User: How does this starting antibody Fv sit on its target, hemerythrin from Desulfoluna?

Target: MTEPLVWTEAISVNIPEIDEQHQALFAIINDIIKVHEEQGGPGEILMRIGQLMDYSDRHFLTEEKLMIRHKFPRFVEHNKAHMAYMEQVDLFISDYKTNKQGLIHDMLEFLTHWWREHVSRSDPAYARHIHSD

Starting design: VH: EVQLQESGPSLVKPSQTLSLTCSVTGDSLAVRAVSWIRKFPGNKLEYMGYIKYLGDTYYHPSLKSRISITRDTSKNQHYLQLSSVTTEDTATYYCANGSGSYWGEGTLVTVSA VL: DIVLTQSPATLSVTPGDSVSLSCRASQSVHNVLHWYQQKSHESPRLLIKYNSIRASGIPSRFSGSGSGTDFTLSINSVETEDFGMYFCQQVFSRPLTFGGGTKLEIK

Predicted structure:
Amino acid sequence: MTEPLVWTEAISVNIPEIDEQHQALFAIINDIIKVHEEQGGPGEILMRIGQLMDYSDRHFLTEEKLMIRHKFPRFVEHNKAHMAYMEQVDLFISDYKTNKQGLIHDMLEFLTHWWREHVSRSDPAYARHIHSD
Amino acid sequence: EVQLQESGPSLVKPSQTLSLTCSVTGDSLAVRAVSWIRKFPGNKLEYMGYIKYLGDTYYHPSLKSRISITRDTSKNQHYLQLSSVTTEDTATYYCANGSGSYWGEGTLVTVSA
Amino acid sequence: DIVLTQSPATLSVTPGDSVSLSCRASQSVHNVLHWYQQKSHESPRLLIKYNSIRASGIPSRFSGSGSGTDFTLSINSVETEDFGMYFCQQVFSRPLTFGGGTKLEIK
Repeated sequence: MTEPLVWTEAISVNIPEIDEQHQALFAIINDIIKVHEEQGGPGEILMRIGQLMDYSDRHFLTEEKLMIRHKFPRFVEHNKAHMAYMEQVDLFISDYKTNKQGLIHDMLEFLTHWWREHVSRSDPAYARHIHSD
Repeated sequence: EVQLQESGPSLVKPSQTLSLTCSVTGDSLAVRAVSWIRKFPGNKLEYMGYIKYLGDTYYHPSLKSRISITRDTSKNQHYLQLSSVTTEDTATYYCANGSGSYWGEGTLVTVSA
Repeated sequence: DIVLTQSPATLSVTPGDSVSLSCRASQSVHNVLHWYQQKSHESPRLLIKYNSIRASGIPSRFSGSGSGTDFTLSINSVETEDFGMYFCQQVFSRPLTFGGGTKLEIK
């Protein structure tokens, strides 16, 4: 059983728009976990993964604009991490469509691990850069 | 505010290579993956292929031997090449972002002797 | 290839009417179907994603329903700017395919 993502003030980056988007992303992923546990069909899962990809793209754009505006020195590294995430989720979607049912659990484990690390470790780096005026 | 704009020749002779450019302006970071779509006379749409987030491509099987989709991220440009064209390749060509939220205006390409 | 068959080919209506446009897939695409509008001399405009999610900026009079092989785009109280072509697109299985379109025209 994949554990849900939990947002707390301990992982706030003190940028309200980013904190709000992180909470929304956690909610989307937690909904996918719930639908899977309730044995939801492929259409329900694929629709929600699509929503996650759309929201992820929007969120990454918001972060990248902030990093560029503030001349964050590790922008290229951070951008590559975002693109690698998008490619990995695309691979899971493709495998899921070819009836590799065991991969949904692996995908949920990947999503929860990736977002915990990204929010708690990667995003604070640019946030500290922005705040250190 | 993202804008996509196709450019290239409006007339191409049979057997030549059709080359089109998709230029992305405005919030160009919002366009990470690009698709090429064409609309034939008679309102038939065909999804030609796309280039993904890290540069990998997908092509429609019927076009795979003739199509190339590439990009130059430093110029915010994406390119379509279609070799060995015939009159059946006459269409309006569009580029779009991966989600389909942003489309170029389209460019009519006529293949005629 | 998954064939999408749209019906009717042409639908003539008066502004204020409510209409339904049909898209039938040759095999199941689950909910992984999009709807586009295209007016004369314009590029396609994304209306509905994943059968049921309105794209950004799309009025609430547009809605999608159905699943599997049978899909419907509904327009409640058609406005004059709604006239044009409507296409469904499946993105479940490669190659990605579009329907043949329905022309919505003024009666």

Advisor: It lies across a helical face. All structures here, and all verdicts on whether binding rises, falls or holds, are computed rather than measured. Numbering is sequential along each chain; binder residues carry "heavy" or "light", and unlabelled residues are the target's.

Heavy Asp27 pairs with Lys65, and heavy Arg32 with Asp57 and Glu64. In CDR-H2, heavy Tyr53 and Leu54 rest against Met83 and Glu87. The light chain covers Pro42, Gly43, Leu46 and Met47, forms a salt bridge to Asp54, and hydrogen-bonds to Lys97.

User: Does heavy Y53S do anything to binding at all?

Advisor: Yes, it weakens predicted binding. Heavy Tyr53 lies against Met83, Met86 and Glu87, with a backbone hydrogen bond to Glu87. Serine keeps only the Met83 contact, probably because it is too small to cover this methionine-rich patch. The starting design remains the running best.

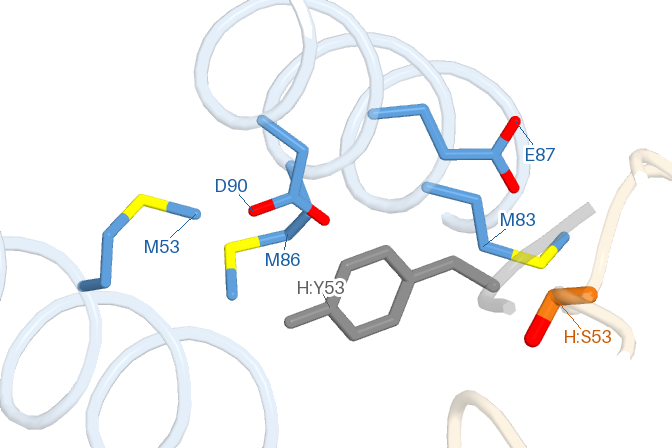
Heavy Y53S near the target's Met83, Met86 and Glu87, with the old side chain gray, the new one orange and target residues blue. These views use one predicted model apiece and draw its polar contacts as dashes; a bond that most other predictions lack is treated as absent in the text.

User: State how heavy D27N with light F92Q alters the interaction.

Advisor: The predicted interaction is greatly diminished, and no reliable pose emerges. Asparagine lacks the charge that pairs heavy Asp27 with Lys65, while glutamine replaces the ring that light Phe92 lays against Leu46 and Lys97. Either loss could be responsible.

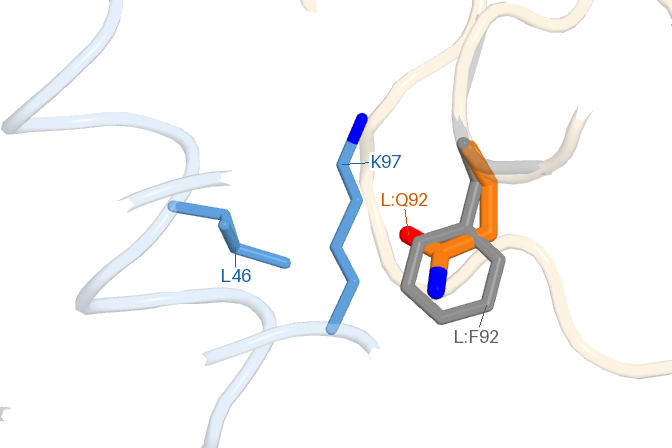
Light F92Q laid onto the earlier design's pose, beside the target's Leu46 and Lys97.

User: True or false: relative to the running best, heavy L54M would favor binding.

Advisor: False; it is predicted to disfavor binding heavily. Heavy Leu54 nestles against Met83 and Glu87, with a backbone hydrogen bond to the latter. Methionine is also hydrophobic, yet this candidate has no dependable placement. Leucine's branched shape may matter here.

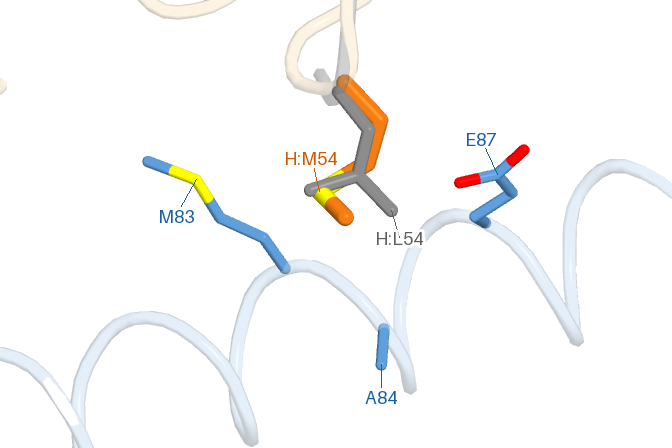
Heavy L54M beside the target's Met83, Ala84 and Glu87.

User: Would heavy A30L with heavy Y53N strengthen the binder's grip?

Advisor: No, the predicted grip is far weaker, and the pose is uncertain. Heavy Ala30 only grazes Asp57 and Leu61, so leucine might crowd them, while asparagine gives up the aromatic cover over Met83 and Met86. Their effects cannot be separated.

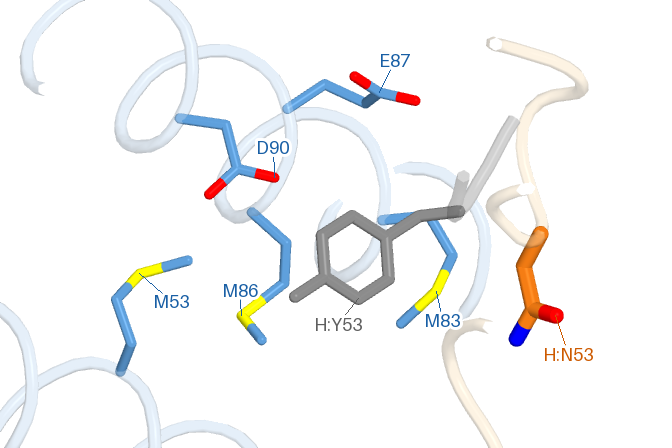
Heavy Y53N laid onto the earlier design's pose, near the target's Met83, Met86 and Glu87.

User: Is heavy Y53H better, worse, or the same as the running best?

Advisor: Much worse, by prediction, with no trustworthy pose. Histidine keeps a ring, but a smaller, more polar one that presumably suits the methionines less well than tyrosine. Size alone cannot explain why it fares worse than serine.

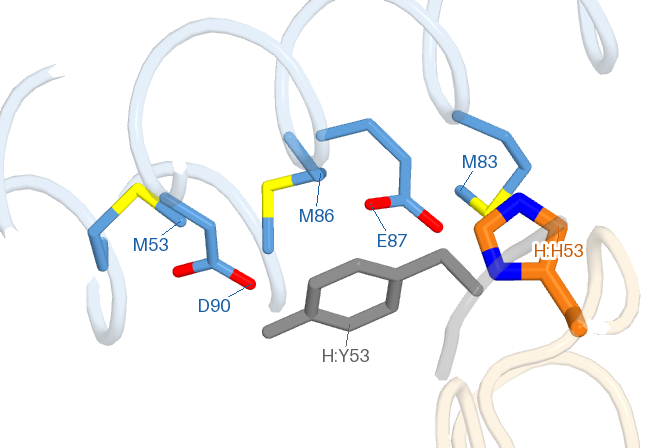
Heavy Y53H laid onto the earlier design's pose, near the target's Met83, Met86 and Glu87.

User: Does heavy Y53S with light I53Y do anything to binding?

Advisor: Yes, it sharply weakens predicted binding and leaves the pose unresolved. Besides shrinking heavy Tyr53, it replaces light Ile53, which sits on Met47 and Gln51. The serine alone does less harm, suggesting that the new tyrosine adds a penalty, at least in this pairing.

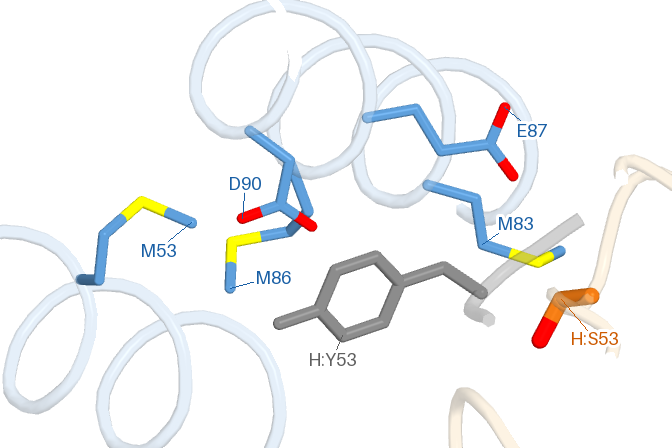
Heavy Y53S near the target's Met83, Met86 and Glu87.

User: How does heavy L54S alter the interaction?

Advisor: The predicted interaction is severely diminished, without a credible pose. Serine removes most of the hydrocarbon that heavy Leu54 presents to Met83 and Glu87. Since methionine also fares badly, the position seems to need both nonpolar bulk and a particular shape.

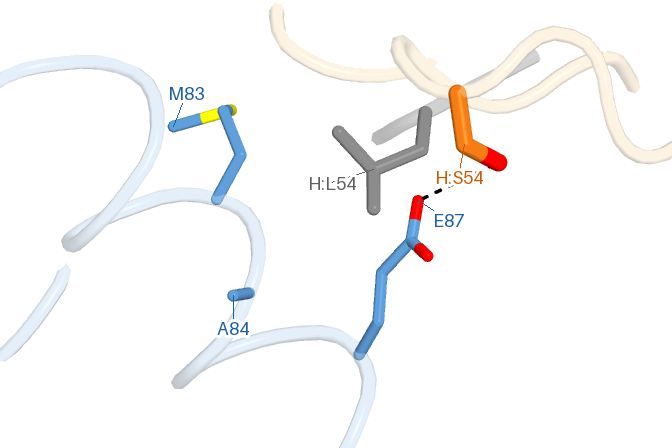
Heavy L54S beside the target's Met83, Ala84 and Glu87.

User: True or false: heavy A30K with light N31H would favor binding.

Advisor: False; the pair is expected to disfavor it strongly, and no convincing pose appears. Both mutations add bulk near the target, heavy Ala30 lying by Asp57 and Leu61, and light Asn31 against Gly43. Crowding at either site is plausible.

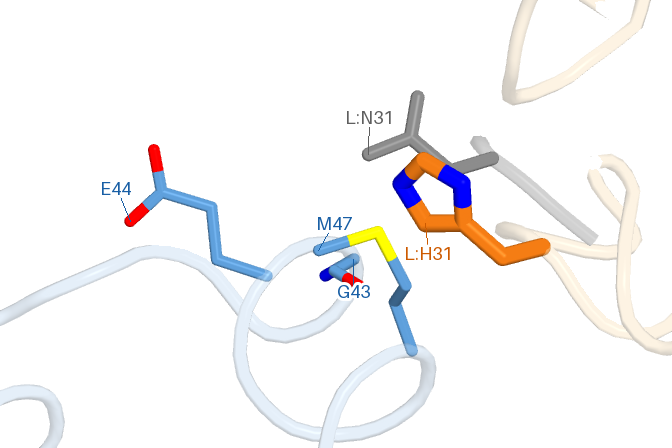
Light N31H near the target's Gly43, Glu44 and Met47.

User: Would light H30F with light S93I strengthen the grip?

Advisor: Yes, it strengthens predicted binding. Light His30 contacts Pro42 and Gly43, whereas phenylalanine settles on Pro42, whose nonpolar ring is a natural partner for an aromatic face. Light Ser93 has no stable contact, and isoleucine just brushes Lys97. Heavy Tyr53 also gains a hydrogen bond to Asp90. Neither mutation can take sole credit, and both enter the running best.

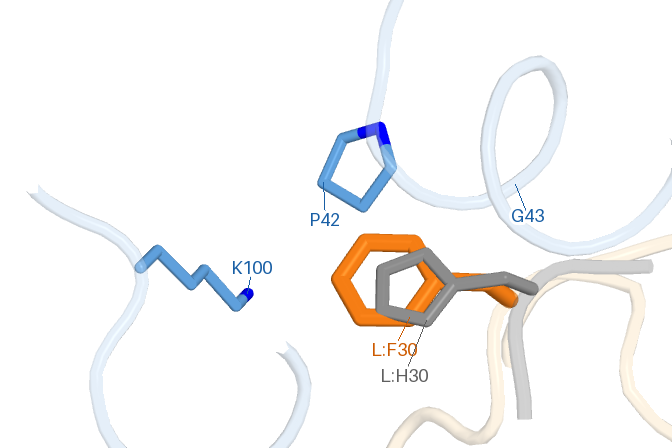
Light H30F near the target's Pro42, Gly43 and Lys100.

User: Is heavy A33W better, worse, or the same as the running best?

Advisor: Better, according to the prediction. Neither alanine nor tryptophan makes lasting contact with the target from this CDR-H1 position, and heavy Lys52 and Tyr53 lose contacts with Asp90. The contacts therefore do not explain the gain. The tryptophan is carried forward.

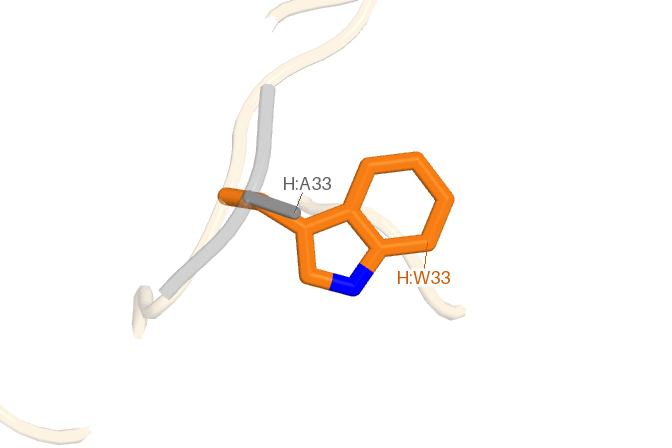
Heavy A33W, with no target residue close enough to be drawn.

User: Does heavy Y53F with light F92I do anything to binding?

Advisor: Yes, it weakens predicted binding drastically. Heavy Phe53 still covers Met83, Met86 and Glu87, but light Ile92 gives up Leu46 and Lys97, hydrogen bond included, and meets the target's Ile93 instead. The pose shifts, costing heavy Leu54 its Met83 contact, light Tyr50 its Met47 contact, and light Asn31 a hydrogen bond to Gly43. The lost light-chain ring is a reasonable suspect, though the missing tyrosine hydroxyl may matter too.

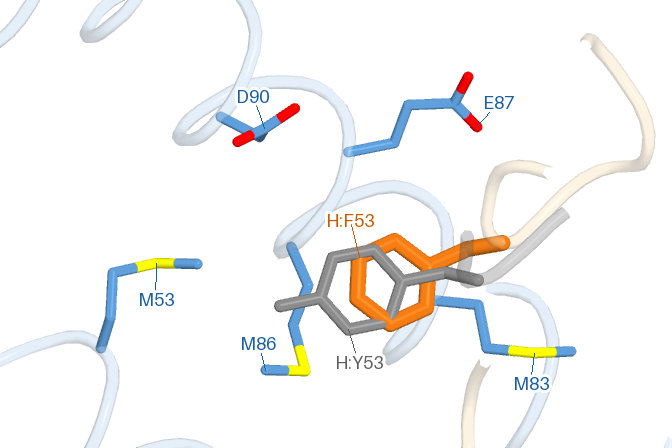
Heavy Y53F near the target's Met83, Met86 and Glu87.

User: State how heavy D56S with heavy G98R alters the interaction.

Advisor: The predicted interaction is enhanced. Heavy Asp56 puts a negative charge near Glu87; serine removes that likely repulsion and only skims the residue. In CDR-H3, heavy Gly98 has no steady contact, but arginine lies along Met53 and forms salt bridges with Asp54 and Asp57.

Heavy Arg32 relinquishes Asp57, heavy Leu29 moves from Leu61 to Glu64, heavy Ala30 settles against Leu61, and heavy Trp33 reaches Asp90. Both mutations plausibly suit this acidic surface, and together they join the running best.

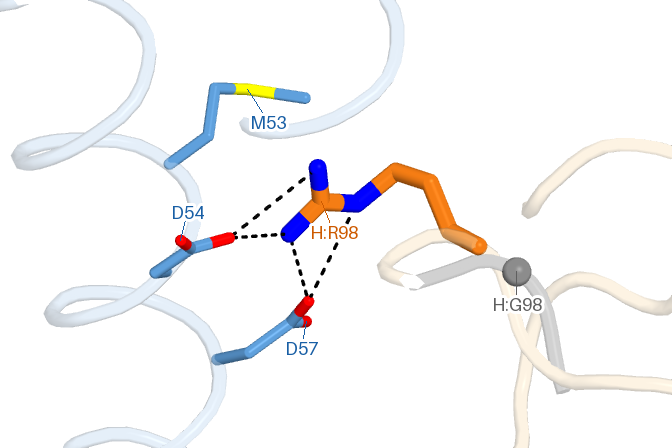
Heavy G98R beside the target's Met53, Asp54 and Asp57.

User: True or false: heavy R98S with light S52N would favor binding.

Advisor: False; it is predicted to disfavor binding by a wide margin. Heavy Ser98 loses Met53 and both salt bridges, and light Asn52 loses a faint touch on Met47. Heavy Arg32 regains Asp57, but heavy Tyr53 loses a hydrogen bond to it, and light Ile53 leaves Gln51. Removing the arginine is the likelier cause, although it is not changed alone.

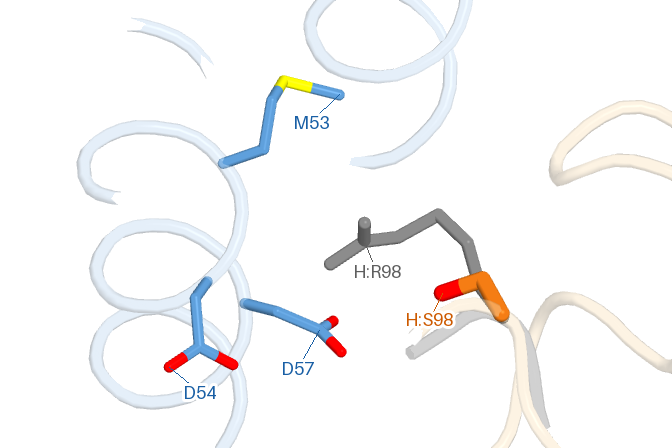
Heavy R98S near the target's Met53, Asp54 and Asp57.

User: Would light V91A with light R94V strengthen the grip?

Advisor: No, predicted binding stays roughly where it is. Alanine preserves the backbone hydrogen bond between light Val91 and Lys97, and neither light Arg94 nor its replacement consistently touches the target. These CDR-L3 side chains seem to contribute little, and the running best is unchanged.

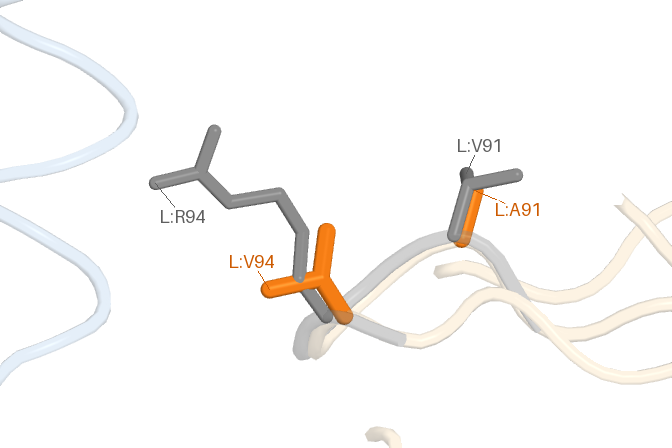
Light V91A and light R94V, with no target residue close enough to be drawn.

User: Is light I53F with light V91A better, worse, or the same as the running best?

Advisor: About the same, as modelled. Light Phe53 keeps the isoleucine's contact with Met47 but drops Gln51, light Ala91 still bonds to Lys97, and heavy Tyr53 gains packing against Asp57. Either hydrophobic side chain apparently serves at Met47. Neither mutation is kept.

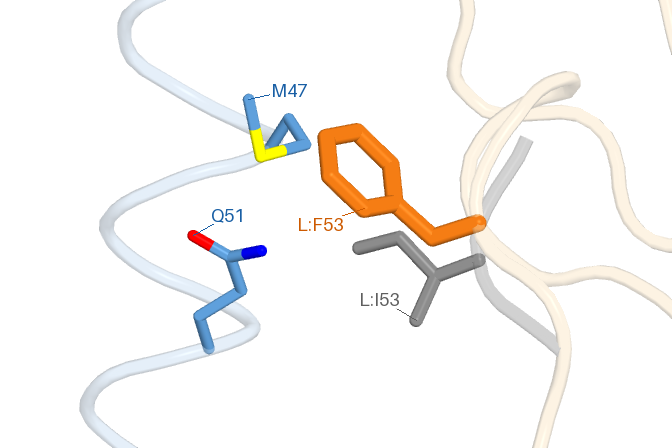
Light I53F beside the target's Met47 and Gln51.

User: Does light N31V with light R94V do anything to binding?

Advisor: Yes, it weakens predicted binding. Light Asn31 rests on Gly43 and hydrogen-bonds to its backbone; valine keeps the contact but has no polar group for the bond. Light Val94 again makes no steady contact and also appears in a neutral candidate, so the lost bond is the probable cause.

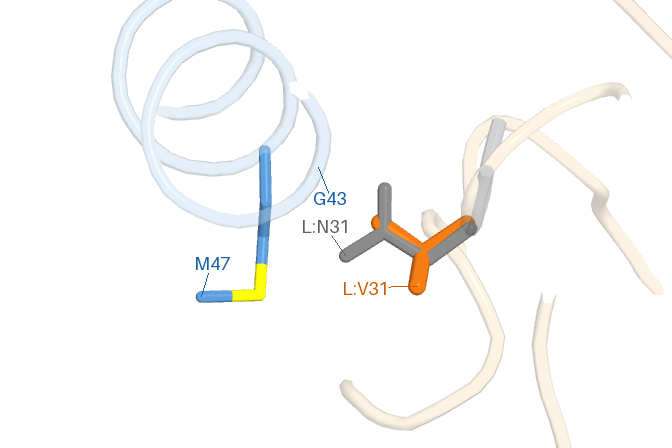
Light N31V near the target's Gly43 and Met47.

User: Which design comes out best overall?

Advisor: The one carrying heavy A33W, D56S and G98R with light H30F and S93I. Its predicted binding is far better than the starting design's, and its interface is modelled with confidence.

Final design: VH: EVQLQESGPSLVKPSQTLSLTCSVTGDSLAVRWVSWIRKFPGNKLEYMGYIKYLGSTYYHPSLKSRISITRDTSKNQHYLQLSSVTTEDTATYYCANRSGSYWGEGTLVTVSA VL: DIVLTQSPATLSVTPGDSVSLSCRASQSVFNVLHWYQQKSHESPRLLIKYNSIRASGIPSRFSGSGSGTDFTLSINSVETEDFGMYFCQQVFIRPLTFGGGTKLEIK

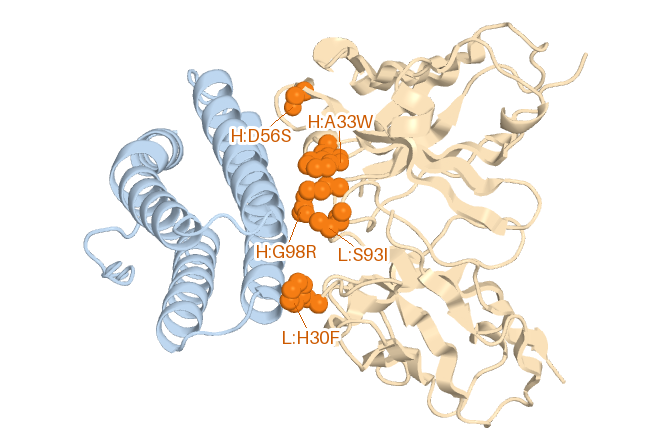
The whole final complex, with the target pale blue, the binder pale orange and side chains that differ from the start as orange spheres.

User: What does this target want from a binder?

Advisor: The predictions favor positive charge facing its acidic residues: heavy Arg98 at Asp54 and Asp57, supported by light Lys49 at Asp54, heavy Arg32 at Glu64 and heavy Lys52 at Asp90. Heavy Asp27 answers Lys65, and neutral heavy Ser56 accompanies a gain near Glu87.

They also favor closely fitted packing, with heavy Tyr53 and Leu54 over the Met83 patch, light Phe30 on Pro42, and light Phe92 against Leu46 and Lys97. Light Asn31 supplies a hydrogen bond to the Gly43 backbone, and tryptophan is preferred at heavy 33 for unclear reasons. Light 53 appears to accept isoleucine or phenylalanine, and light 91 and 94 look tolerant.

They argue against replacing heavy Tyr53 or Leu54, even with similar residues. On the weaker evidence of paired mutations, they also discourage shortening heavy Arg98, enlarging heavy Ala30, removing the ring of light Phe92 or giving up the amide of light Asn31.